The target was a putative Se/S carrier protein-like domain-containing protein from Eubacteriales.

Target sequence (possibly a single domain): MKCIAILESGNYVYKLNSELEKKGYDFEILSTPCSIAKGGCGLCLKFPEEFLGVIKAEAARINTPVKEVYRVISGFSKNKYERLY

Starting nanobody binder, numbered sequentially along the chain: EVQLVESGGRLVRTGGSLRLSCAASGRTFSTYLMGWFRQAPGKEREVVAAIDGEGGVTWHADFVKGRFTISRDNAKNTVYLQMNSLKPEDTAVYYCAALDPYSPNSYYDYWGQGTQVTVSS

Computed backbone of the complex, before any changes:
């Protein structure tokens, strides 16, 4: 199962992913899906759900806190998103 | 709710070794990311090492890399910090902390009371 994390800004998403890459993680930055976009925020981080703790811990360490997390649910023609928090 | 109790802190000489333990009580220890932090007098608390719930992913701060190793035993609800090649600058109170991945909090949710490590010259 995949998750996406919303941070305060796209710059925070890049900063967080850069630090995760230094630790050997290979996660994906993508445009925030329109169904969950709240205007202004254009980037999010996509990662396997088992790494959610790692994402939160690193975000806290570098002071780029995670604001929202969604679970990606594969649909027939498009994905659906379940808000975890 | 999770309760964390650290143990194993003591006085050791420079170059010595020490193993800290953190016993966790409560539900579902295996799902929490666990971390070790330290705080020296007059300094801010800093992260030392972290380990995910499955124990396969570890991270160590650069200032302890190669000297400290975090590990966990989910059957015993315990996380460990093996500390080798200790230096006087490692003197601090060491704290165990737990992060619930599914909590809305943006930081570690549970903290122990700490254990003192003192490294003499």

All structures and binding effects described here were computed rather than measured.

The first candidate carried L33F in the binder's CDR1, where leucine rested on G53, V54 and A57 of a target helix. It ranked higher and became the parent sequence. Phenylalanine covered the same residues, while binder V57 lost its packing against target Y25. The ring's shape may have suited this nonpolar patch, where glycine and alanine leave the helix surface shallow.

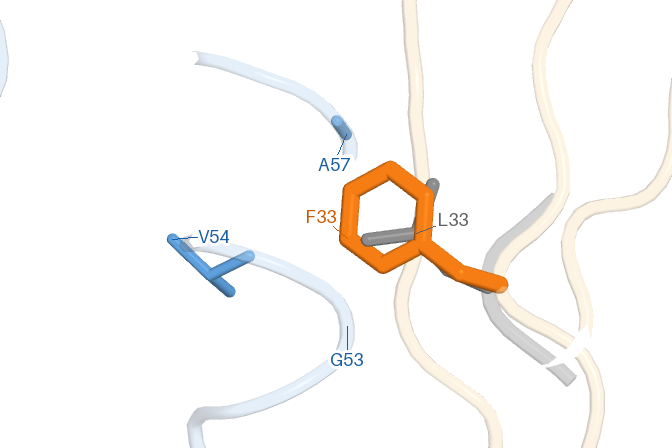
L33F beside target G53, V54 and A57, with the old side chain gray, the new one orange and target residues blue. Dashes in these pictures mark polar contacts in a single prediction; the text follows the consensus of the predictions, so the two can differ.

F33N replaced the ring lying over target G53, V54 and A57 with a small amide. Predicted affinity fell sharply. No reliable pose emerged, possibly because a polar group was costly to bury against nonpolar side chains.

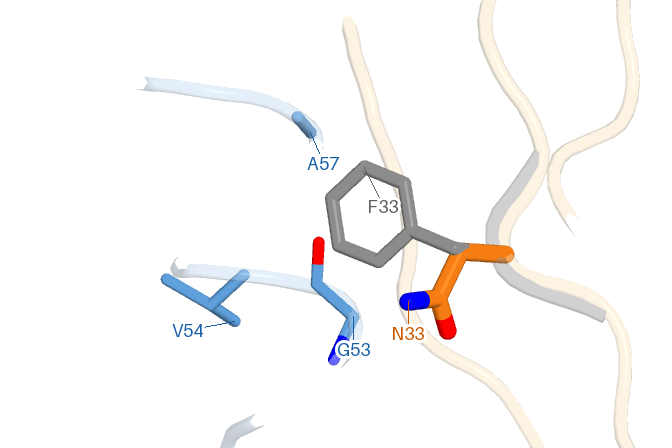
F33N laid onto the parent's pose, with target G53, V54 and A57.

F33W put a larger, fused ring in place of the phenylalanine on the same helix patch. This candidate ranked far lower. Its placement was uncertain, but the indole may have exceeded the available space.

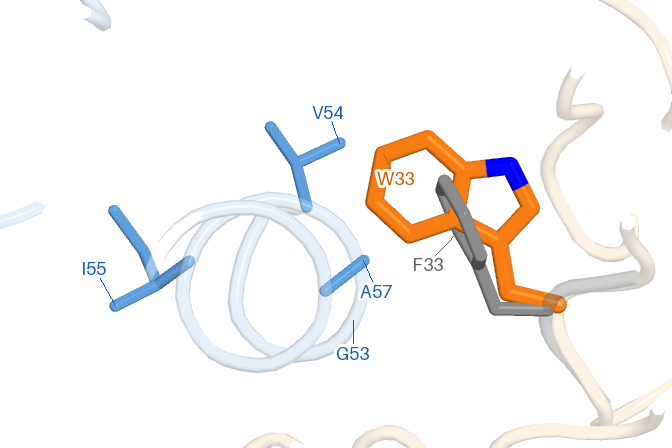
F33W overlaid on the parent's pose near target G53, V54, I55 and A57.

In CDR3, L99I changed a leucine that lay against target K56 and A57. Predicted binding was reduced, and the complex could not be modelled with confidence. Since the two isomers are similarly hydrophobic, the likely cause was shape, as isoleucine branches closer to the backbone.

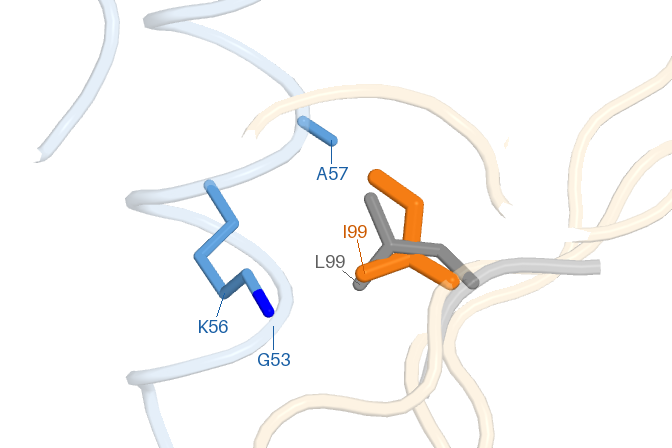
L99I with target G53, K56 and A57.

P104V altered a CDR3 proline that sat against target Y85. The modelled interaction became much weaker, with no dependable binding geometry. Proline both restricts a backbone and stacks well on aromatic rings, and valine may have given up either benefit.

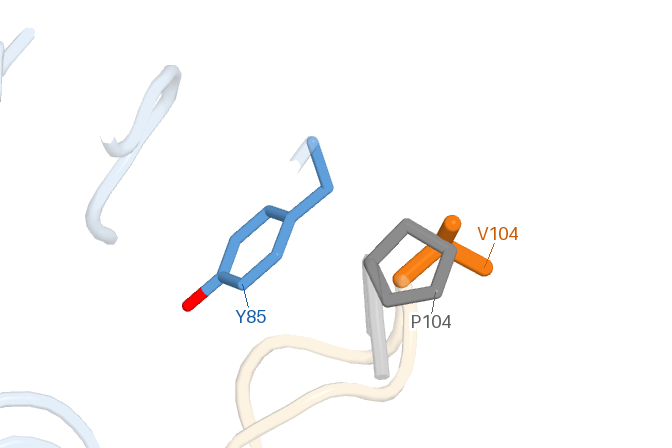
P104V next to target Y85.

G55S added a side chain to a CDR2 glycine that had no consistent contact with the target. The candidate was predicted to bind far more tightly and became the parent sequence. S55 formed a backbone-to-backbone hydrogen bond with target E50 and lay against E50 and F51. Binder D52 also gained contact with target V54, and binder E54 with target E50. Because the bond did not use the serine hydroxyl, the change may have worked by favoring a loop shape that brought this stretch of CDR2 onto the target.

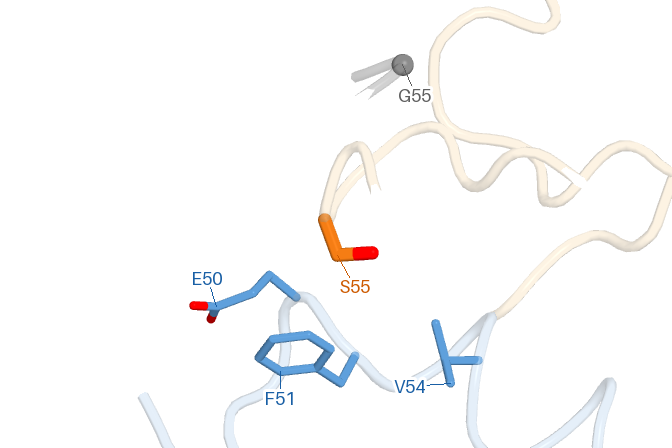
G55S with target E50, F51 and V54, the previous binder laid onto the new pose.

Y107F removed the hydroxyl from a CDR3 tyrosine that contacted target A60 and hydrogen-bonded to N63. Predicted binding was essentially unchanged, and the parent sequence was kept. Phenylalanine lacked the bond and only grazed A60, suggesting that these contacts contributed little.

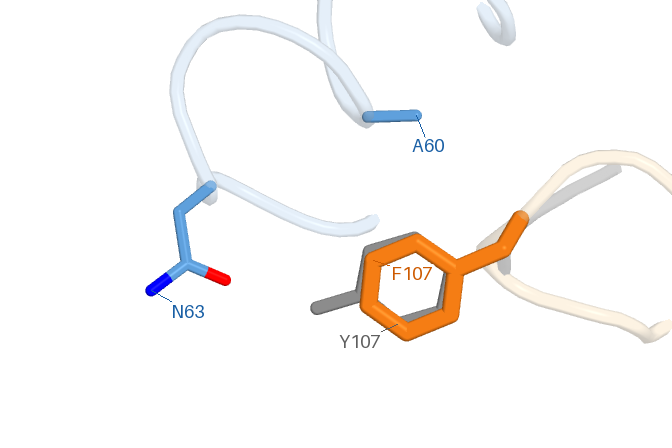
Y107F near target A60 and N63.

S106M lengthened a CDR3 side chain that rested on target P65. This candidate ranked far below the parent sequence. Methionine contacted target D26 instead, and binder P104 lost its packing on target Y85. The longer side chain probably could not fit beside P65 and displaced the loop.

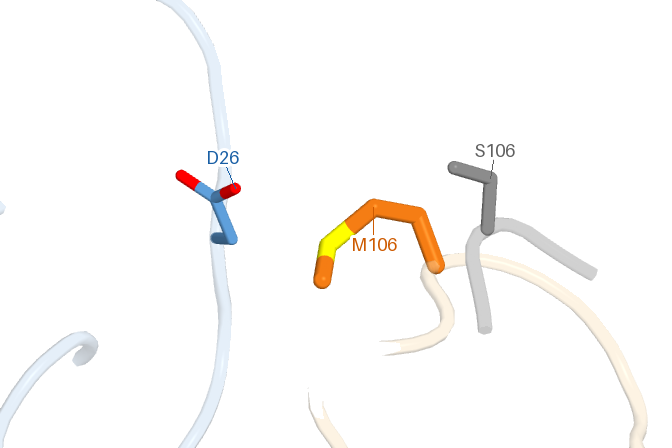
S106M with target D26, the previous binder laid onto the new pose.

P101F exchanged the CDR3 proline touching target L52 and G53 for an aromatic residue. Predicted affinity fell steeply, and no pose could be trusted. The bulky ring may have crowded the target helix, while losing proline could also have loosened the loop.

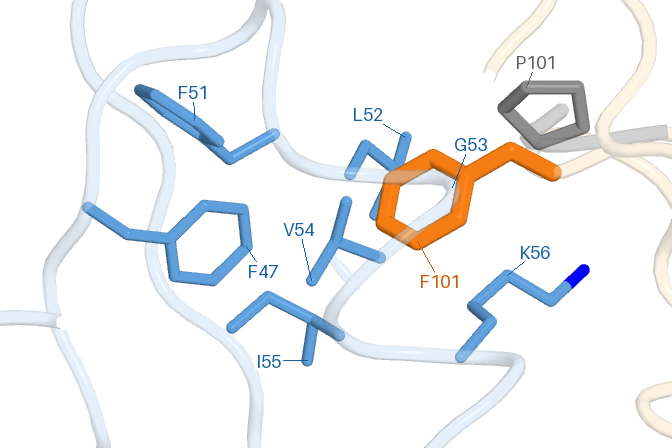
P101F placed on the parent's pose, with target residues including F51, L52, G53 and K56.

F33Y added a hydroxyl to the CDR1 ring covering target G53, V54 and A57. The candidate ranked about level with the parent sequence and was not carried forward. Tyrosine kept the same contacts, so the hydroxyl appeared to be accommodated without adding anything useful.

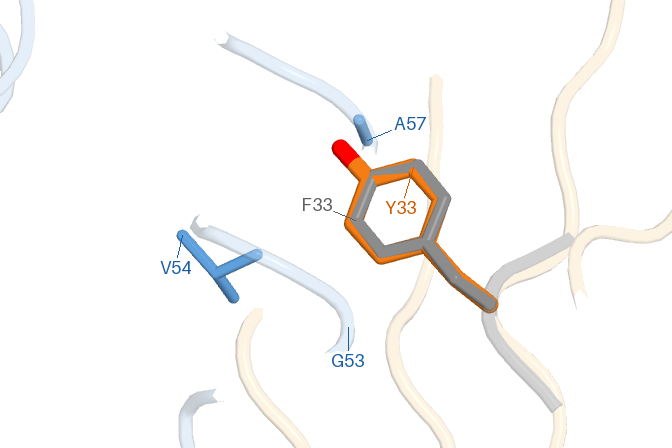
F33Y against target G53, V54 and A57.

S106A took the hydroxyl off the binder serine beside target P65. Predicted affinity rose, and the change entered the parent sequence. Alanine stayed against P65, which binder Y107 now reached as well. A small nonpolar group probably matched the proline ring better than serine did, without needing the room that methionine required.

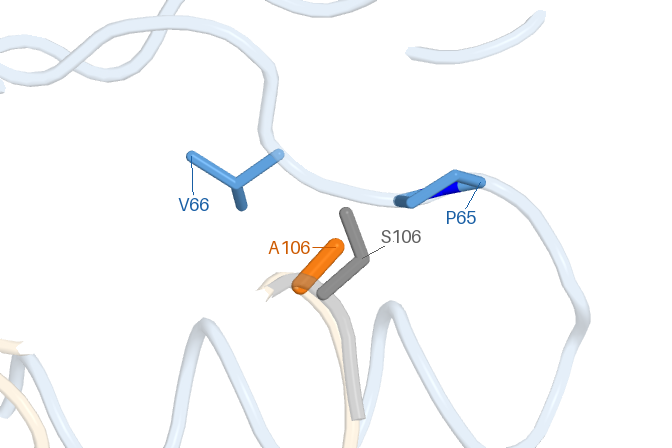
S106A beside target P65 and V66.

In CDR2, V57Y enlarged a valine that only brushed target Y25 and F51. The candidate was predicted to bind more weakly, although tyrosine settled against target Y25 and V54. The contacts did not explain the loss.

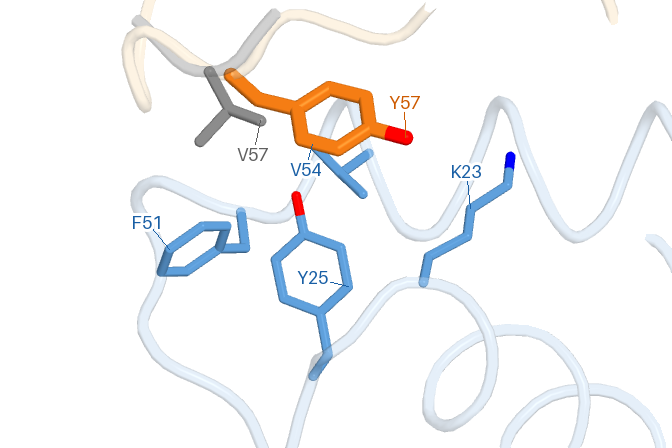
V57Y among target K23, Y25, F51 and V54.

W59G removed the CDR2 indole that lay against target K23. Predicted binding was greatly reduced, leaving the binder's position unresolved. Tryptophan offers a broad surface to a lysine side chain, and losing that surface, or gaining glycine's flexibility, could have accounted for the result.

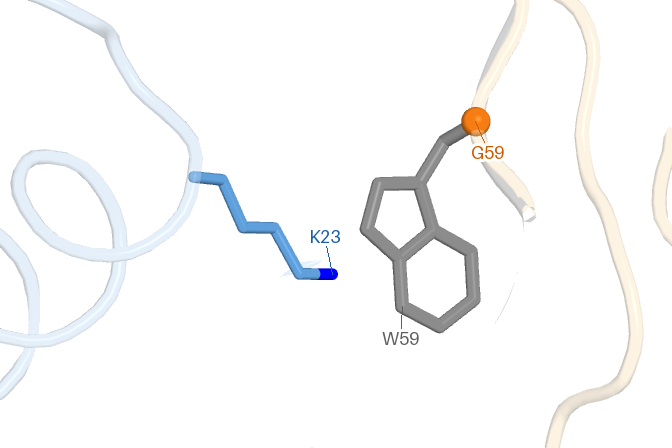
W59G overlaid on the parent's pose beside target K23.

D100E extended a CDR3 aspartate that was linked to target K56 by a backbone hydrogen bond. The candidate ranked far lower and yielded no reliable complex. Charge was conserved and glutamate could in principle make the same bond, so the shorter side chain may have been needed to shape the loop.

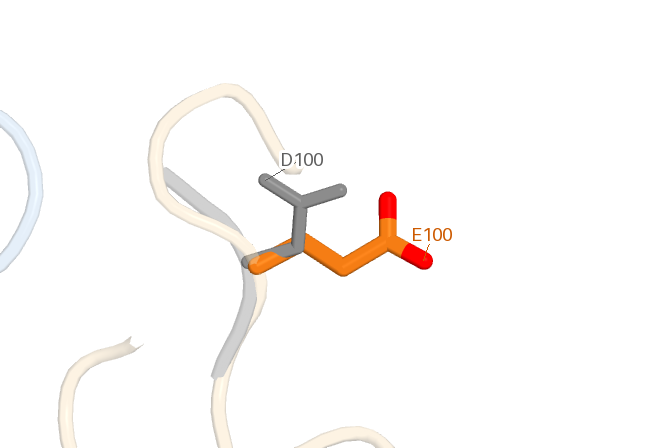
D100E laid onto the parent's pose, with no target residue close enough to be drawn.

Y107D put a short acidic residue in place of the binder tyrosine that touched target A60 and P65 and hydrogen-bonded to N63. The modelled interaction was about as strong as before, and tyrosine was retained. Aspartate made only marginal contact with A60. Together with Y107F, this suggested that the position mattered less than its contacts implied.

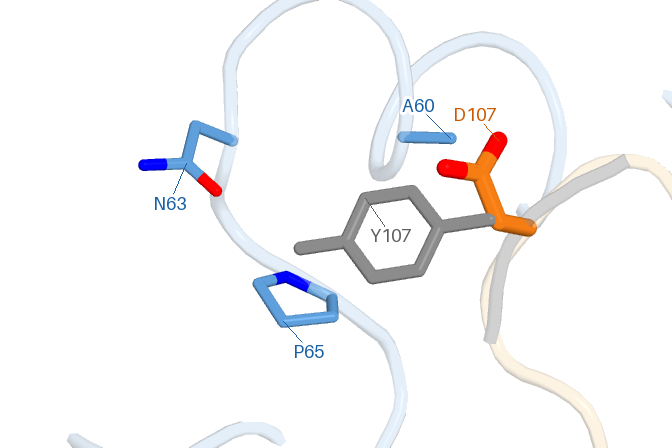
Y107D with target A60, N63 and P65.

F33V swapped the CDR1 ring on target G53, V54 and A57 for a small branched side chain. Predicted affinity held roughly steady, and the parent sequence stayed in place. Valine kept G53 and A57 but not V54, and binder S55 lost its packing on target E50. Meanwhile, binder V47, D52 and V57 gained contacts with target R61, G53 and V54, respectively. These adjustments may have compensated for the missing ring.

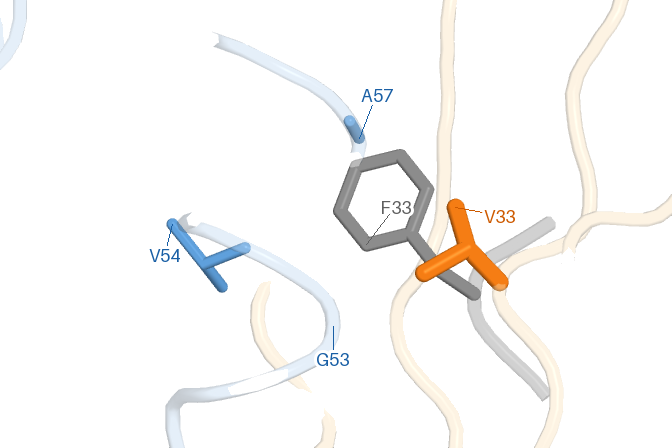
F33V facing target G53, V54 and A57.

L99F introduced a ring at the CDR3 leucine that contacted target K56 and A57. This candidate was predicted to bind much more weakly and had no well-defined pose. As isoleucine had also ranked lower, the site seemed to select for both the size and the shape of leucine.

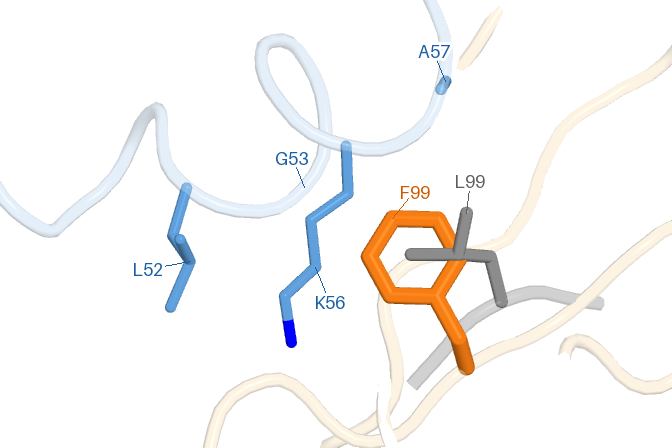
L99F near target L52, G53, K56 and A57.

The best design overall combined L33F, G55S and S106A. It ranked far higher than the starting nanobody, and its interface was predicted with confidence.

Final sequence: EVQLVESGGRLVRTGGSLRLSCAASGRTFSTYFMGWFRQAPGKEREVVAAIDGESGVTWHADFVKGRFTISRDNAKNTVYLQMNSLKPEDTAVYYCAALDPYSPNAYYDYWGQGTQVTVSS

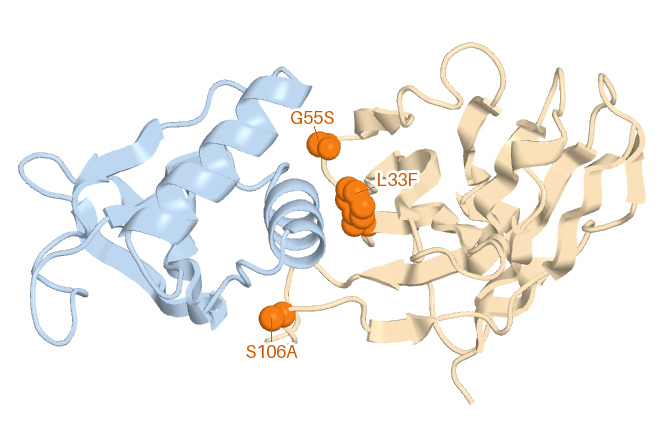
The whole final complex, with the target pale blue, the binder pale orange and the side chains changed by L33F, G55S and S106A as orange spheres.

The predictions favored a binder that fitted closely around the target helix bearing L52 to A57. CDR3 supplied much of that fit, with leucine at 99 against target K56 and A57, proline at 101 against L52 and G53, and proline at 104 against nearby Y85. Aspartate was preferred over glutamate at binder position 100, which joined S103 and N105 in backbone hydrogen bonds to target K56. Binder Y102 hydrogen-bonded to target E49 and touched L52 and L84, but was never varied.

Around this core, the predictions favored phenylalanine, tyrosine or valine at binder position 33, serine over glycine at 55 beside target E50 and F51, tryptophan at 59 against target K23, and a small nonpolar alanine at 106 against target P65. Binder position 107 tolerated both aromatic and acidic residues. The changes to avoid, by these predictions, were a small amide or an indole at 33, bulky replacements at 57 or 106, removal of the W59 side chain, loss of either CDR3 proline, and even conservative substitutions at 99 and 100.